User: The target is thioredoxin from a Candidatus Saccharibacteria bacterium: MKLVILYRPLSEHGSKTEEFMREYRRIYPESKIEVIEIDTREGMAMASLYDVVQYPAILALRTDGSVADIWQGDNFPLMQEVLATTRT

The starting binder is a nanobody: QVKLQESGGGLVQPGGSLRLSCASSVPISSFNAMGWYRQAPGKQRELVAGIRRNGATVYADSVKGRFTISRDDAKNTVFLQMNSLTTEDTAVYYCNAILIPNYILDDYWGQGTQVTVSS

Predicted starting complex, target first:
Amino acid sequence: MKLVILYRPLSEHGSKTEEFMREYRRIYPESKIEVIEIDTREGMAMASLYDVVQYPAILALRTDGSVADIWQGDNFPLMQEVLATTRT
Amino acid sequence: QVKLQESGGGLVQPGGSLRLSCASSVPISSFNAMGWYRQAPGKQRELVAGIRRNGATVYADSVKGRFTISRDDAKNTVFLQMNSLTTEDTAVYYCNAILIPNYILDDYWGQGTQVTVSS
């Protein structure tokens, strides 16, 4: 299980996303978090692939690349929700 | 090694102006975004202004219309022009830079510069 985070750095919601990532890594220092800026070719392709239409977006992906869970827009998850998902 | 150095802080009267500078040891065009945070005693650190590589900007509601963030890639420097200052703007101001190499977020901070607005 890994997290992929699609967001805009230092935007209206970007600072909250950065604080979330800082805390997640502190609690789970060996975790795999991939960060992708939305306004890149790869960010736009990822958003299209997973039908992401609101930012920030947090995707919990299984090792086979399937989606375990997705949070996007104003539905910013609690750390507990993300940690529970990554244990599966 | 990335180093960020703030300058331009100091003591100013209400209604005054200051211009903060953040000089980078590496080209600022390499960062995905740069910005300014501030922290007053006993308060949480808050975003003041940000500028992304594509030139898009963001401002906290409390500073909109008074503060302007800008960048000069040739000087490797980001600026914060602060006008119409009030005592509520008193804080340590920190330069921040975001770099995302190979899907990993790298987060860089200056040491901070004190801004004091007092009559």

Where do they meet?

Advisor: Every structure and outcome here is computed, and none is measured. The site spans the target's R8–S11 loop, a strand running through E34, V35, I36 and E37, and helical residues including E18, M21, R22, R25 and E42. The binder's CDR1, CDR2 and framework gather around the loop, while CDR3 reaches the strand and helices. Numbering is sequential along each chain, without an antibody scheme.

User: Call the best design so far the baseline. What does A33S+R52P+I100V do to it?

Advisor: A33 in CDR1 rests on target P9 and L10, R52 in CDR2 on R8 and P9, and I100 in CDR3 on V35. Predicted affinity falls sharply, and no reliable pose emerges. Proline may distort CDR2, but the three effects cannot be separated.

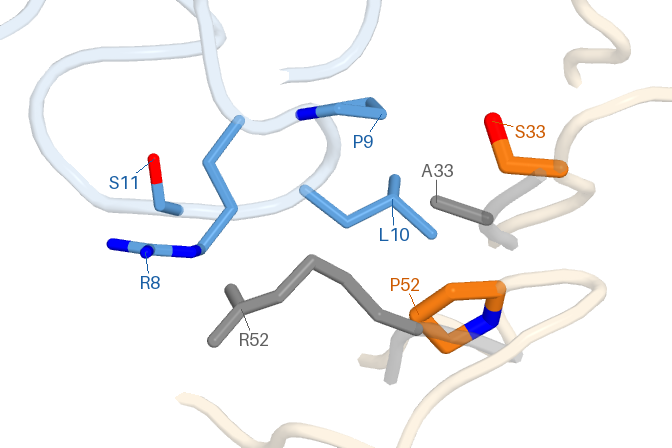
R52P and A33S beside target R8–S11, with old side chains gray, new ones orange and target residues blue. Only one of the repeated predictions is pictured each time, with dashes for its possible hydrogen bonds; the text counts only contacts that most of the models share.

User: What about Y103R?

Advisor: Y103 in CDR3 lies against target E34, I36 and E42, hydrogen-bonds to E42, and pairs its backbone with V35. The swap is predicted to be helpful and enters the baseline. Arginine keeps the backbone bond and forms salt bridges with E34 and E42. Engaging both acids probably outweighs sitting near the target's positive K2.

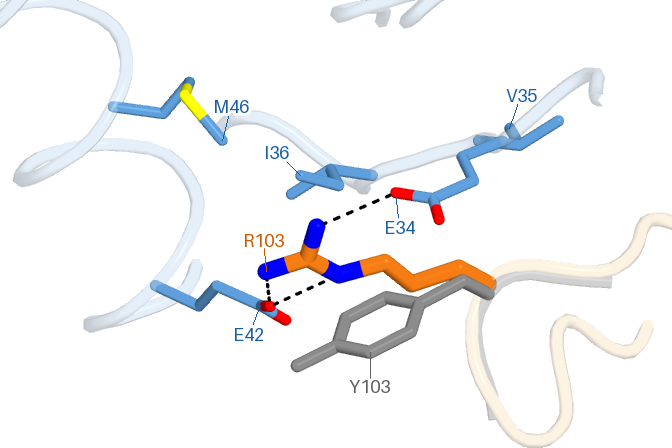
Y103R with target E34, V35, I36 and E42.

User: And I100N?

Advisor: I100 touches V35 on the target strand. Asparagine is predicted to be very damaging, leaving the binder without a dependable placement. A polar amide probably substitutes poorly for hydrocarbon against valine.

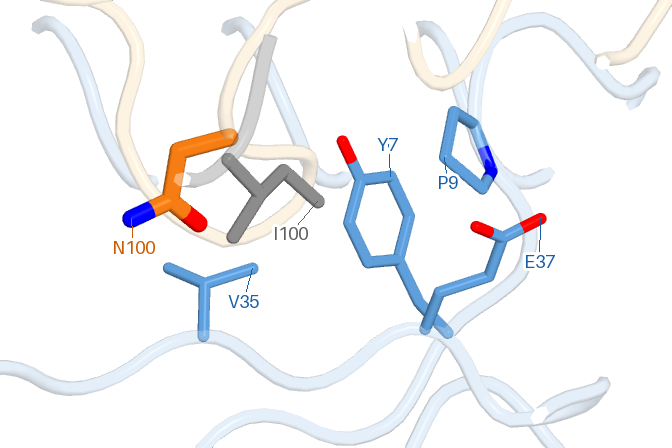
I100N laid onto the earlier pose, near target V35 and E37.

User: How does M34F+R52D+I98P fare?

Advisor: M34 in CDR1 only grazes target L10, R52 contacts R8 and P9, and I98 in CDR3 contacts P9, L10 and E18. The set is predicted to be severely harmful, with no credible complex. Proline could disrupt the base of CDR3, though any of the swaps may contribute.

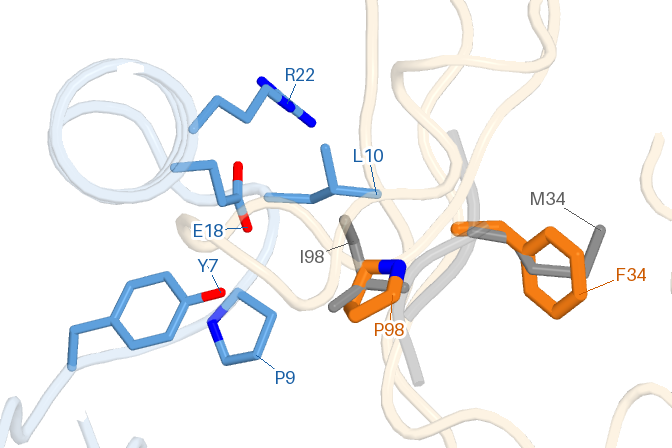
I98P and M34F laid onto the earlier pose, near target P9, L10 and E18.

User: What happens with R103I?

Advisor: R103 holds target E34 and E42 by its side chain and V35 by its backbone. Predicted affinity falls steeply. Isoleucine loses those bonds and merely brushes target S31 and I33, while binder V58 leaves S11 and E12. A branched, nonpolar residue offers the acids no partner, which may explain the shift.

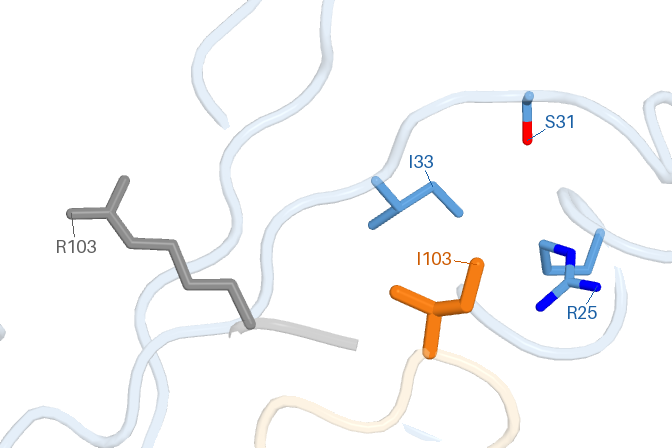
R103I with the old binder laid onto the new pose, near target R25, S31 and I33.

User: And L105R?

Advisor: L105 in CDR3 leans on target M21, with a backbone hydrogen bond to R25. Arginine is predicted to be tolerated, changing little, so the baseline keeps leucine. R105 hydrogen-bonds to target Y7 and forms a salt bridge with E18, but binder I98 loses E18, and A33 and R52 lose their packing against P9. Gains and losses may cancel.

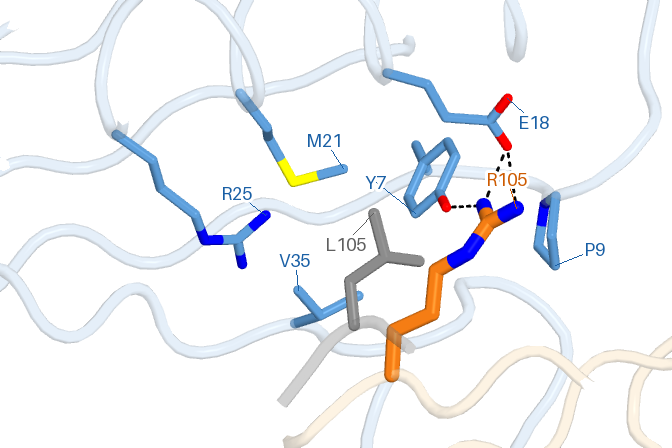
L105R with target Y7, E18, M21 and R25.

User: What comes of R52A+N96K+I98L?

Advisor: R52 meets target R8 and P9, N96 in CDR3 skims L10 and R22, and I98 sits against P9, L10 and E18. Together the swaps are predicted to be highly damaging, and the pose becomes uncertain. Lost loop packing or a lysine near target R22 could be responsible, but neither is isolated.

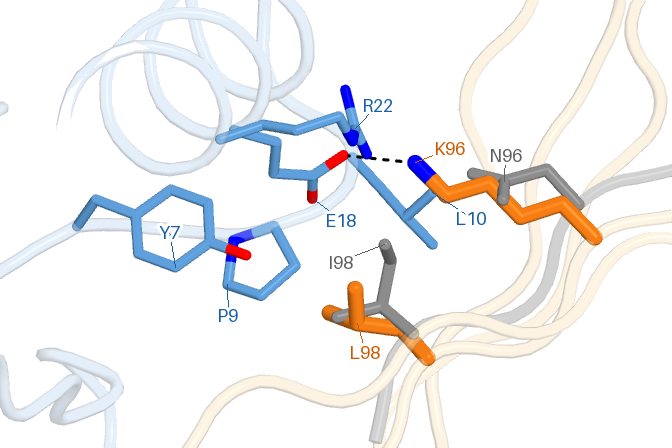
I98L and N96K with target P9, L10, E18 and R22.

User: How about A33E+I100E+L105F?

Advisor: A33 contacts target P9 and L10, I100 contacts V35, and L105 contacts M21 and R25. Predicted affinity falls a long way, with no trustworthy pose. Two glutamates land on nonpolar contacts, a plausible cost, although the combination cannot assign blame.

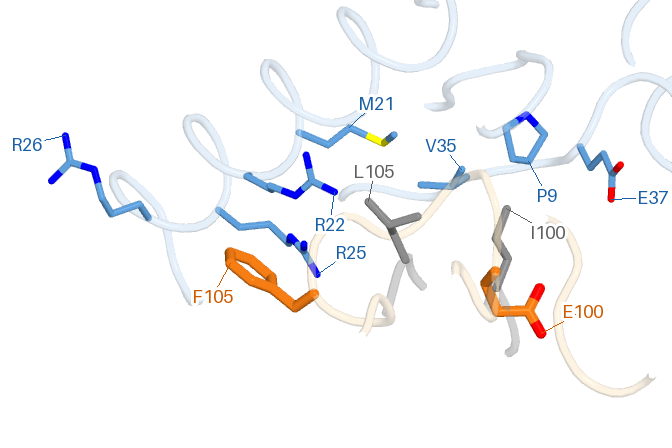
L105F and I100E laid onto the earlier pose, near target M21, R25, V35 and E37.

User: What does A33E do alone?

Advisor: The methyl group of A33 nestles against target P9 and L10. Glutamate there is predicted to be very harmful even by itself, and no convincing complex forms. It is probably too large or too charged for that spot.

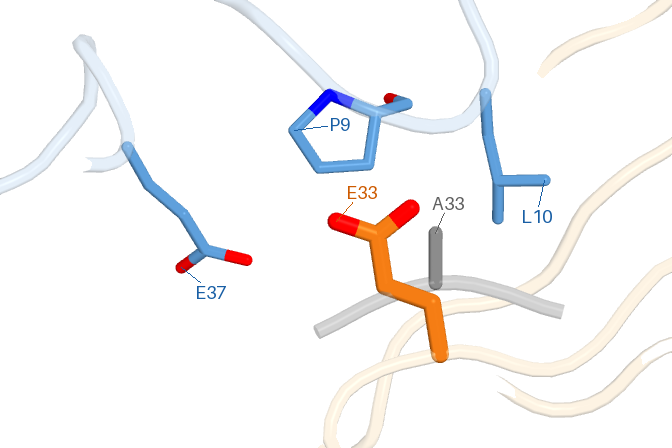
A33E with target P9, L10 and E37.

User: And I100R?

Advisor: This replaces the isoleucine against target V35. Predicted affinity falls drastically, and the binder finds no settled position. Since asparagine also fares badly, the position seems to need nonpolar packing, even with target E37 nearby.

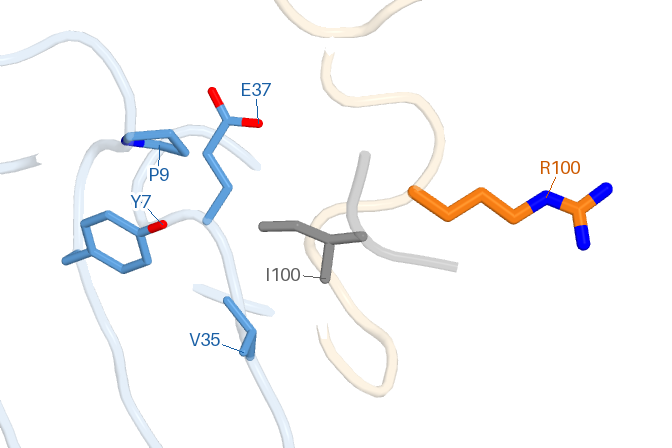
I100R with target Y7, P9, V35 and E37.

User: What about A33P+N96F+R103W?

Advisor: A33 sits on target P9 and L10, N96 lightly touches L10 and R22, and R103 bridges E34 and E42. This variant is predicted to be severely damaging and yields no reliable pose. Tryptophan cannot make those salt bridges, but the other swaps may matter as much.

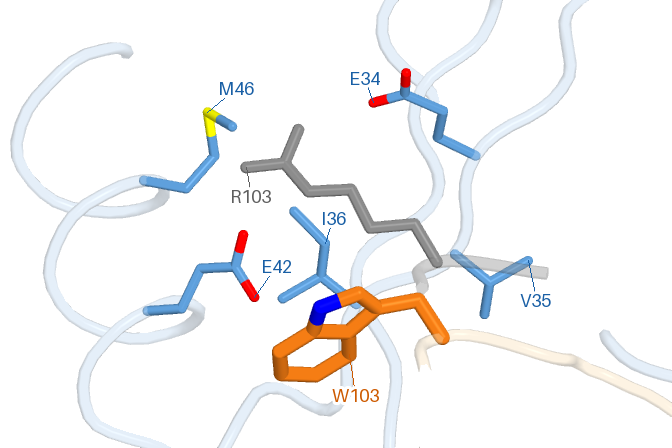
R103W laid onto the earlier pose, near target E34, I36 and E42.

User: How does R103S compare with the baseline?

Advisor: Besides its salt bridges, R103 lies along target E34 and I36. Serine is predicted to be harmful. Only the backbone bond to V35 survives, presumably because the side chain is too short to reach the acids.

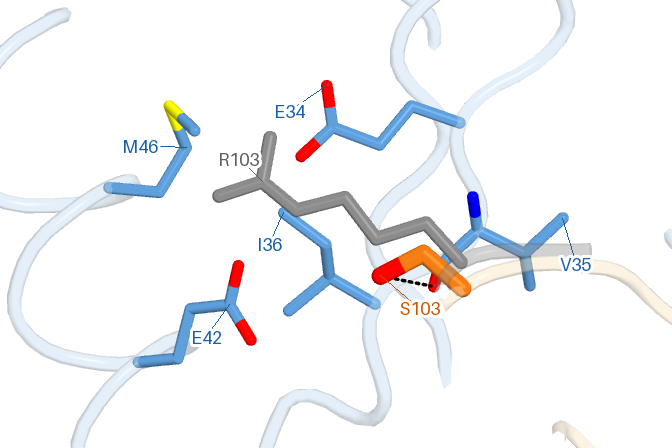
R103S with target E34, V35, I36 and E42.

User: And R103N?

Advisor: Again the arginine pairing with target E34 and E42 goes. The swap is predicted to be harmless, with no clear gain, so R103 stays. Asparagine hydrogen-bonds to both glutamates and retains the V35 backbone bond. This suggests that bonding to both acids matters more than carrying a positive charge.

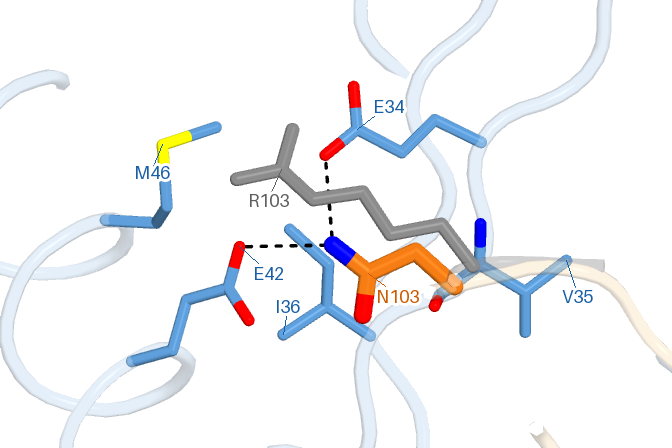
R103N with target E34, V35 and E42.

User: What does L105F do alone?

Advisor: L105 has its side chain on target M21 and its backbone bonded to R25. Predicted affinity rises, and F105 joins the baseline. The backbone bond remains, while the ring spreads across E18, M21, R22 and R25, probably covering the helix more fully. The earlier loss with A33E+I100E+L105F therefore likely comes from one or both glutamates.

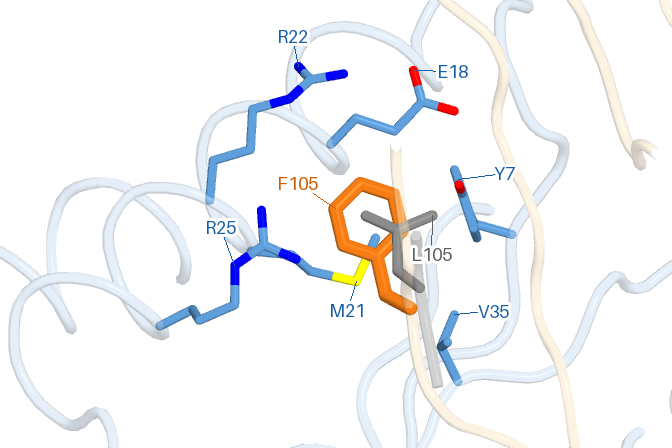
L105F with target E18, M21, R22 and R25.

User: What happens with I98Y?

Advisor: I98 rests against target P9, L10 and E18. Tyrosine is predicted to be advantageous and is carried forward. It still covers P9 and L10 and also hydrogen-bonds to E37, so spanning loop and strand may be the benefit. Elsewhere, binder R52 gains a salt bridge to E37 and L47 reaches S11, while A33 loses its loop packing and R45 its bridge to target E19.

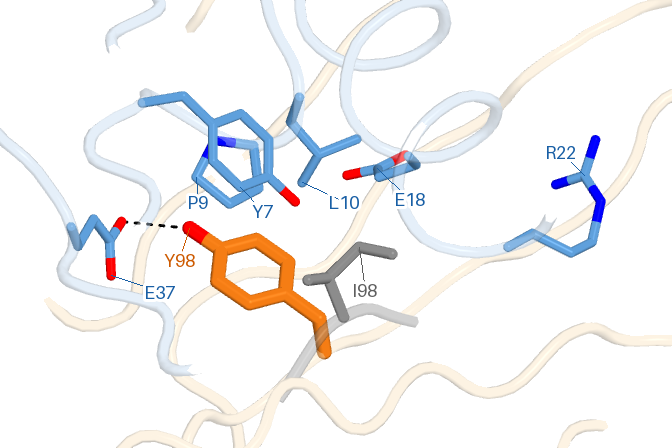
I98Y with target P9, L10, E18 and E37.

User: And R52Y+P101V+N102E?

Advisor: R52 now bonds to the backbone of target P9 and L10 and pairs with E37, but lies against the like-charged R8. P101 and N102 in CDR3 make no lasting target contact. Predicted affinity rises, and all three swaps enter the baseline. Y52 settles on target L10, as do binder A33 and V58, while Y37 leaves L10 and I100 leaves V35. V101 and E102 still lack steady contacts. Less repulsion from R8 and new packing around L10 could explain the gain, but no single swap can be credited.

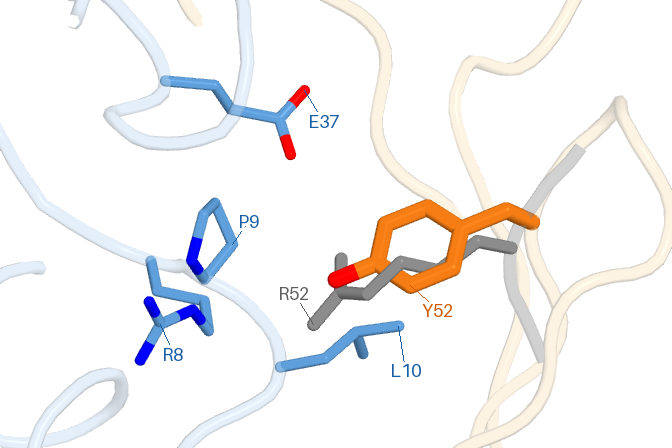
R52Y with target R8, P9, L10 and E37.

User: What about Y98F?

Advisor: Y98 covers target P9 and L10 and hydrogen-bonds to E37. Removing its hydroxyl is predicted to be very damaging. Phenylalanine keeps the loop contacts but loses E37, and binder L47 slips off S11. So small a chemical change points to the hydrogen bond as important.

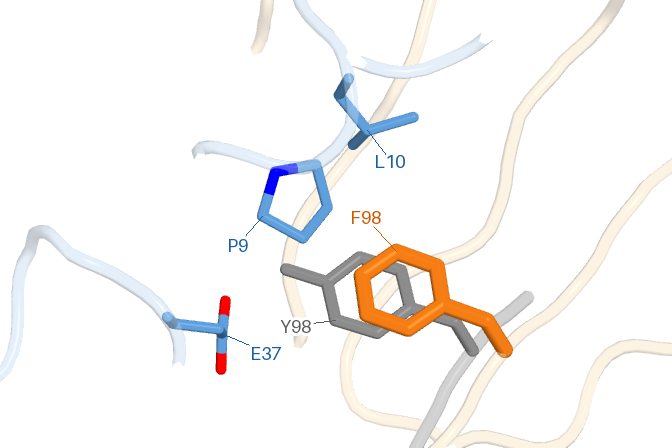
Y98F with target P9, L10 and E37.

User: And Y98L?

Advisor: This removes the whole ring that contacts target P9, L10 and E37. Predicted affinity falls sharply. Leucine touches P9 and E18 only. Binder N32 gains packing against E37 and Y52 against P9, but these apparently cannot replace the tyrosine's link between loop and strand.

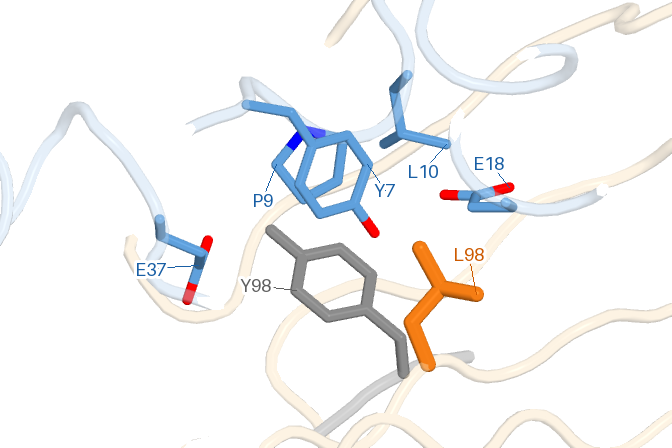
Y98L with target P9, L10, E18 and E37.

User: How does R103D fare?

Advisor: R103 still forms salt bridges with target E34 and E42. Aspartate is predicted to be harmful, so the baseline stands. It keeps the V35 backbone bond but puts a negative charge beside both acids, which likely repel it.

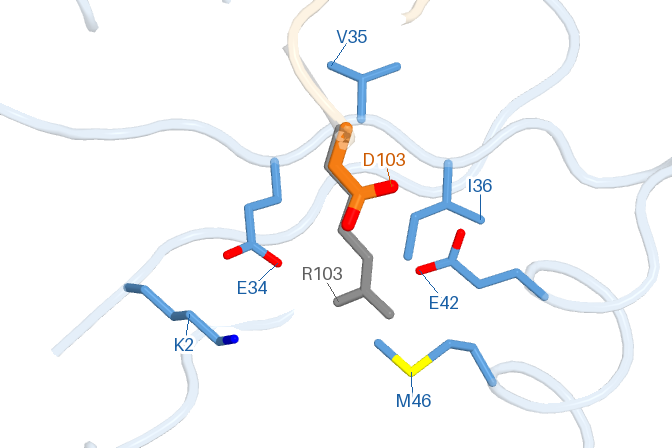
R103D with target K2, E34, V35 and E42.

User: Which design is best overall?

Advisor: The one carrying R52Y+I98Y+P101V+N102E+Y103R+L105F, with predicted affinity far above the start and a confidently modelled interface: QVKLQESGGGLVQPGGSLRLSCASSVPISSFNAMGWYRQAPGKQRELVAGIYRNGATVYADSVKGRFTISRDDAKNTVFLQMNSLTTEDTAVYYCNAYLIVERIFDDYWGQGTQVTVSS

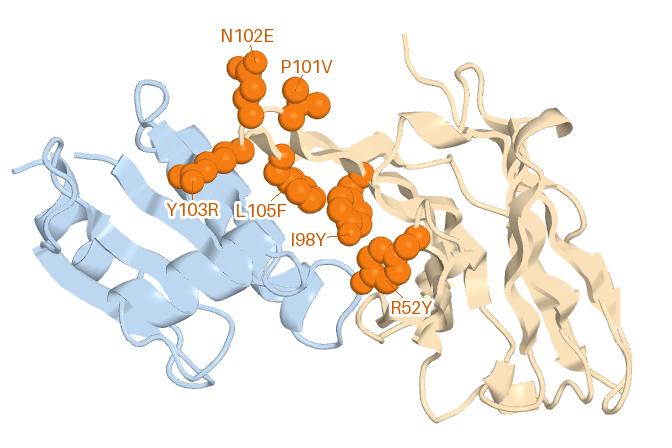
The final complex, with the target pale blue, the binder pale orange and side chains that differ from the start as orange spheres.

User: What does this target want from a binder?

Advisor: The predictions favor an interface carried largely by CDR3. Position 98 does best as tyrosine, with its ring on target P9 and L10 and its hydroxyl bonded to E37. Position 103 favors a side chain that bonds to both E34 and E42, arginine or asparagine, while its backbone pairs with V35. Position 105 favors phenylalanine, which in the final complex contacts target P9, E18, M21 and V35. Isoleucine is worth keeping at 100, where it ends up against E37. Around target L10, the favored design places a small A33 alongside L47, Y52 and V58, although Y52 is supported only as part of a combination.

The predictions argue against glutamate at 33, polar or charged residues at 100, losing the hydroxyl at 98, and a nonpolar, acidic or very short side chain at 103.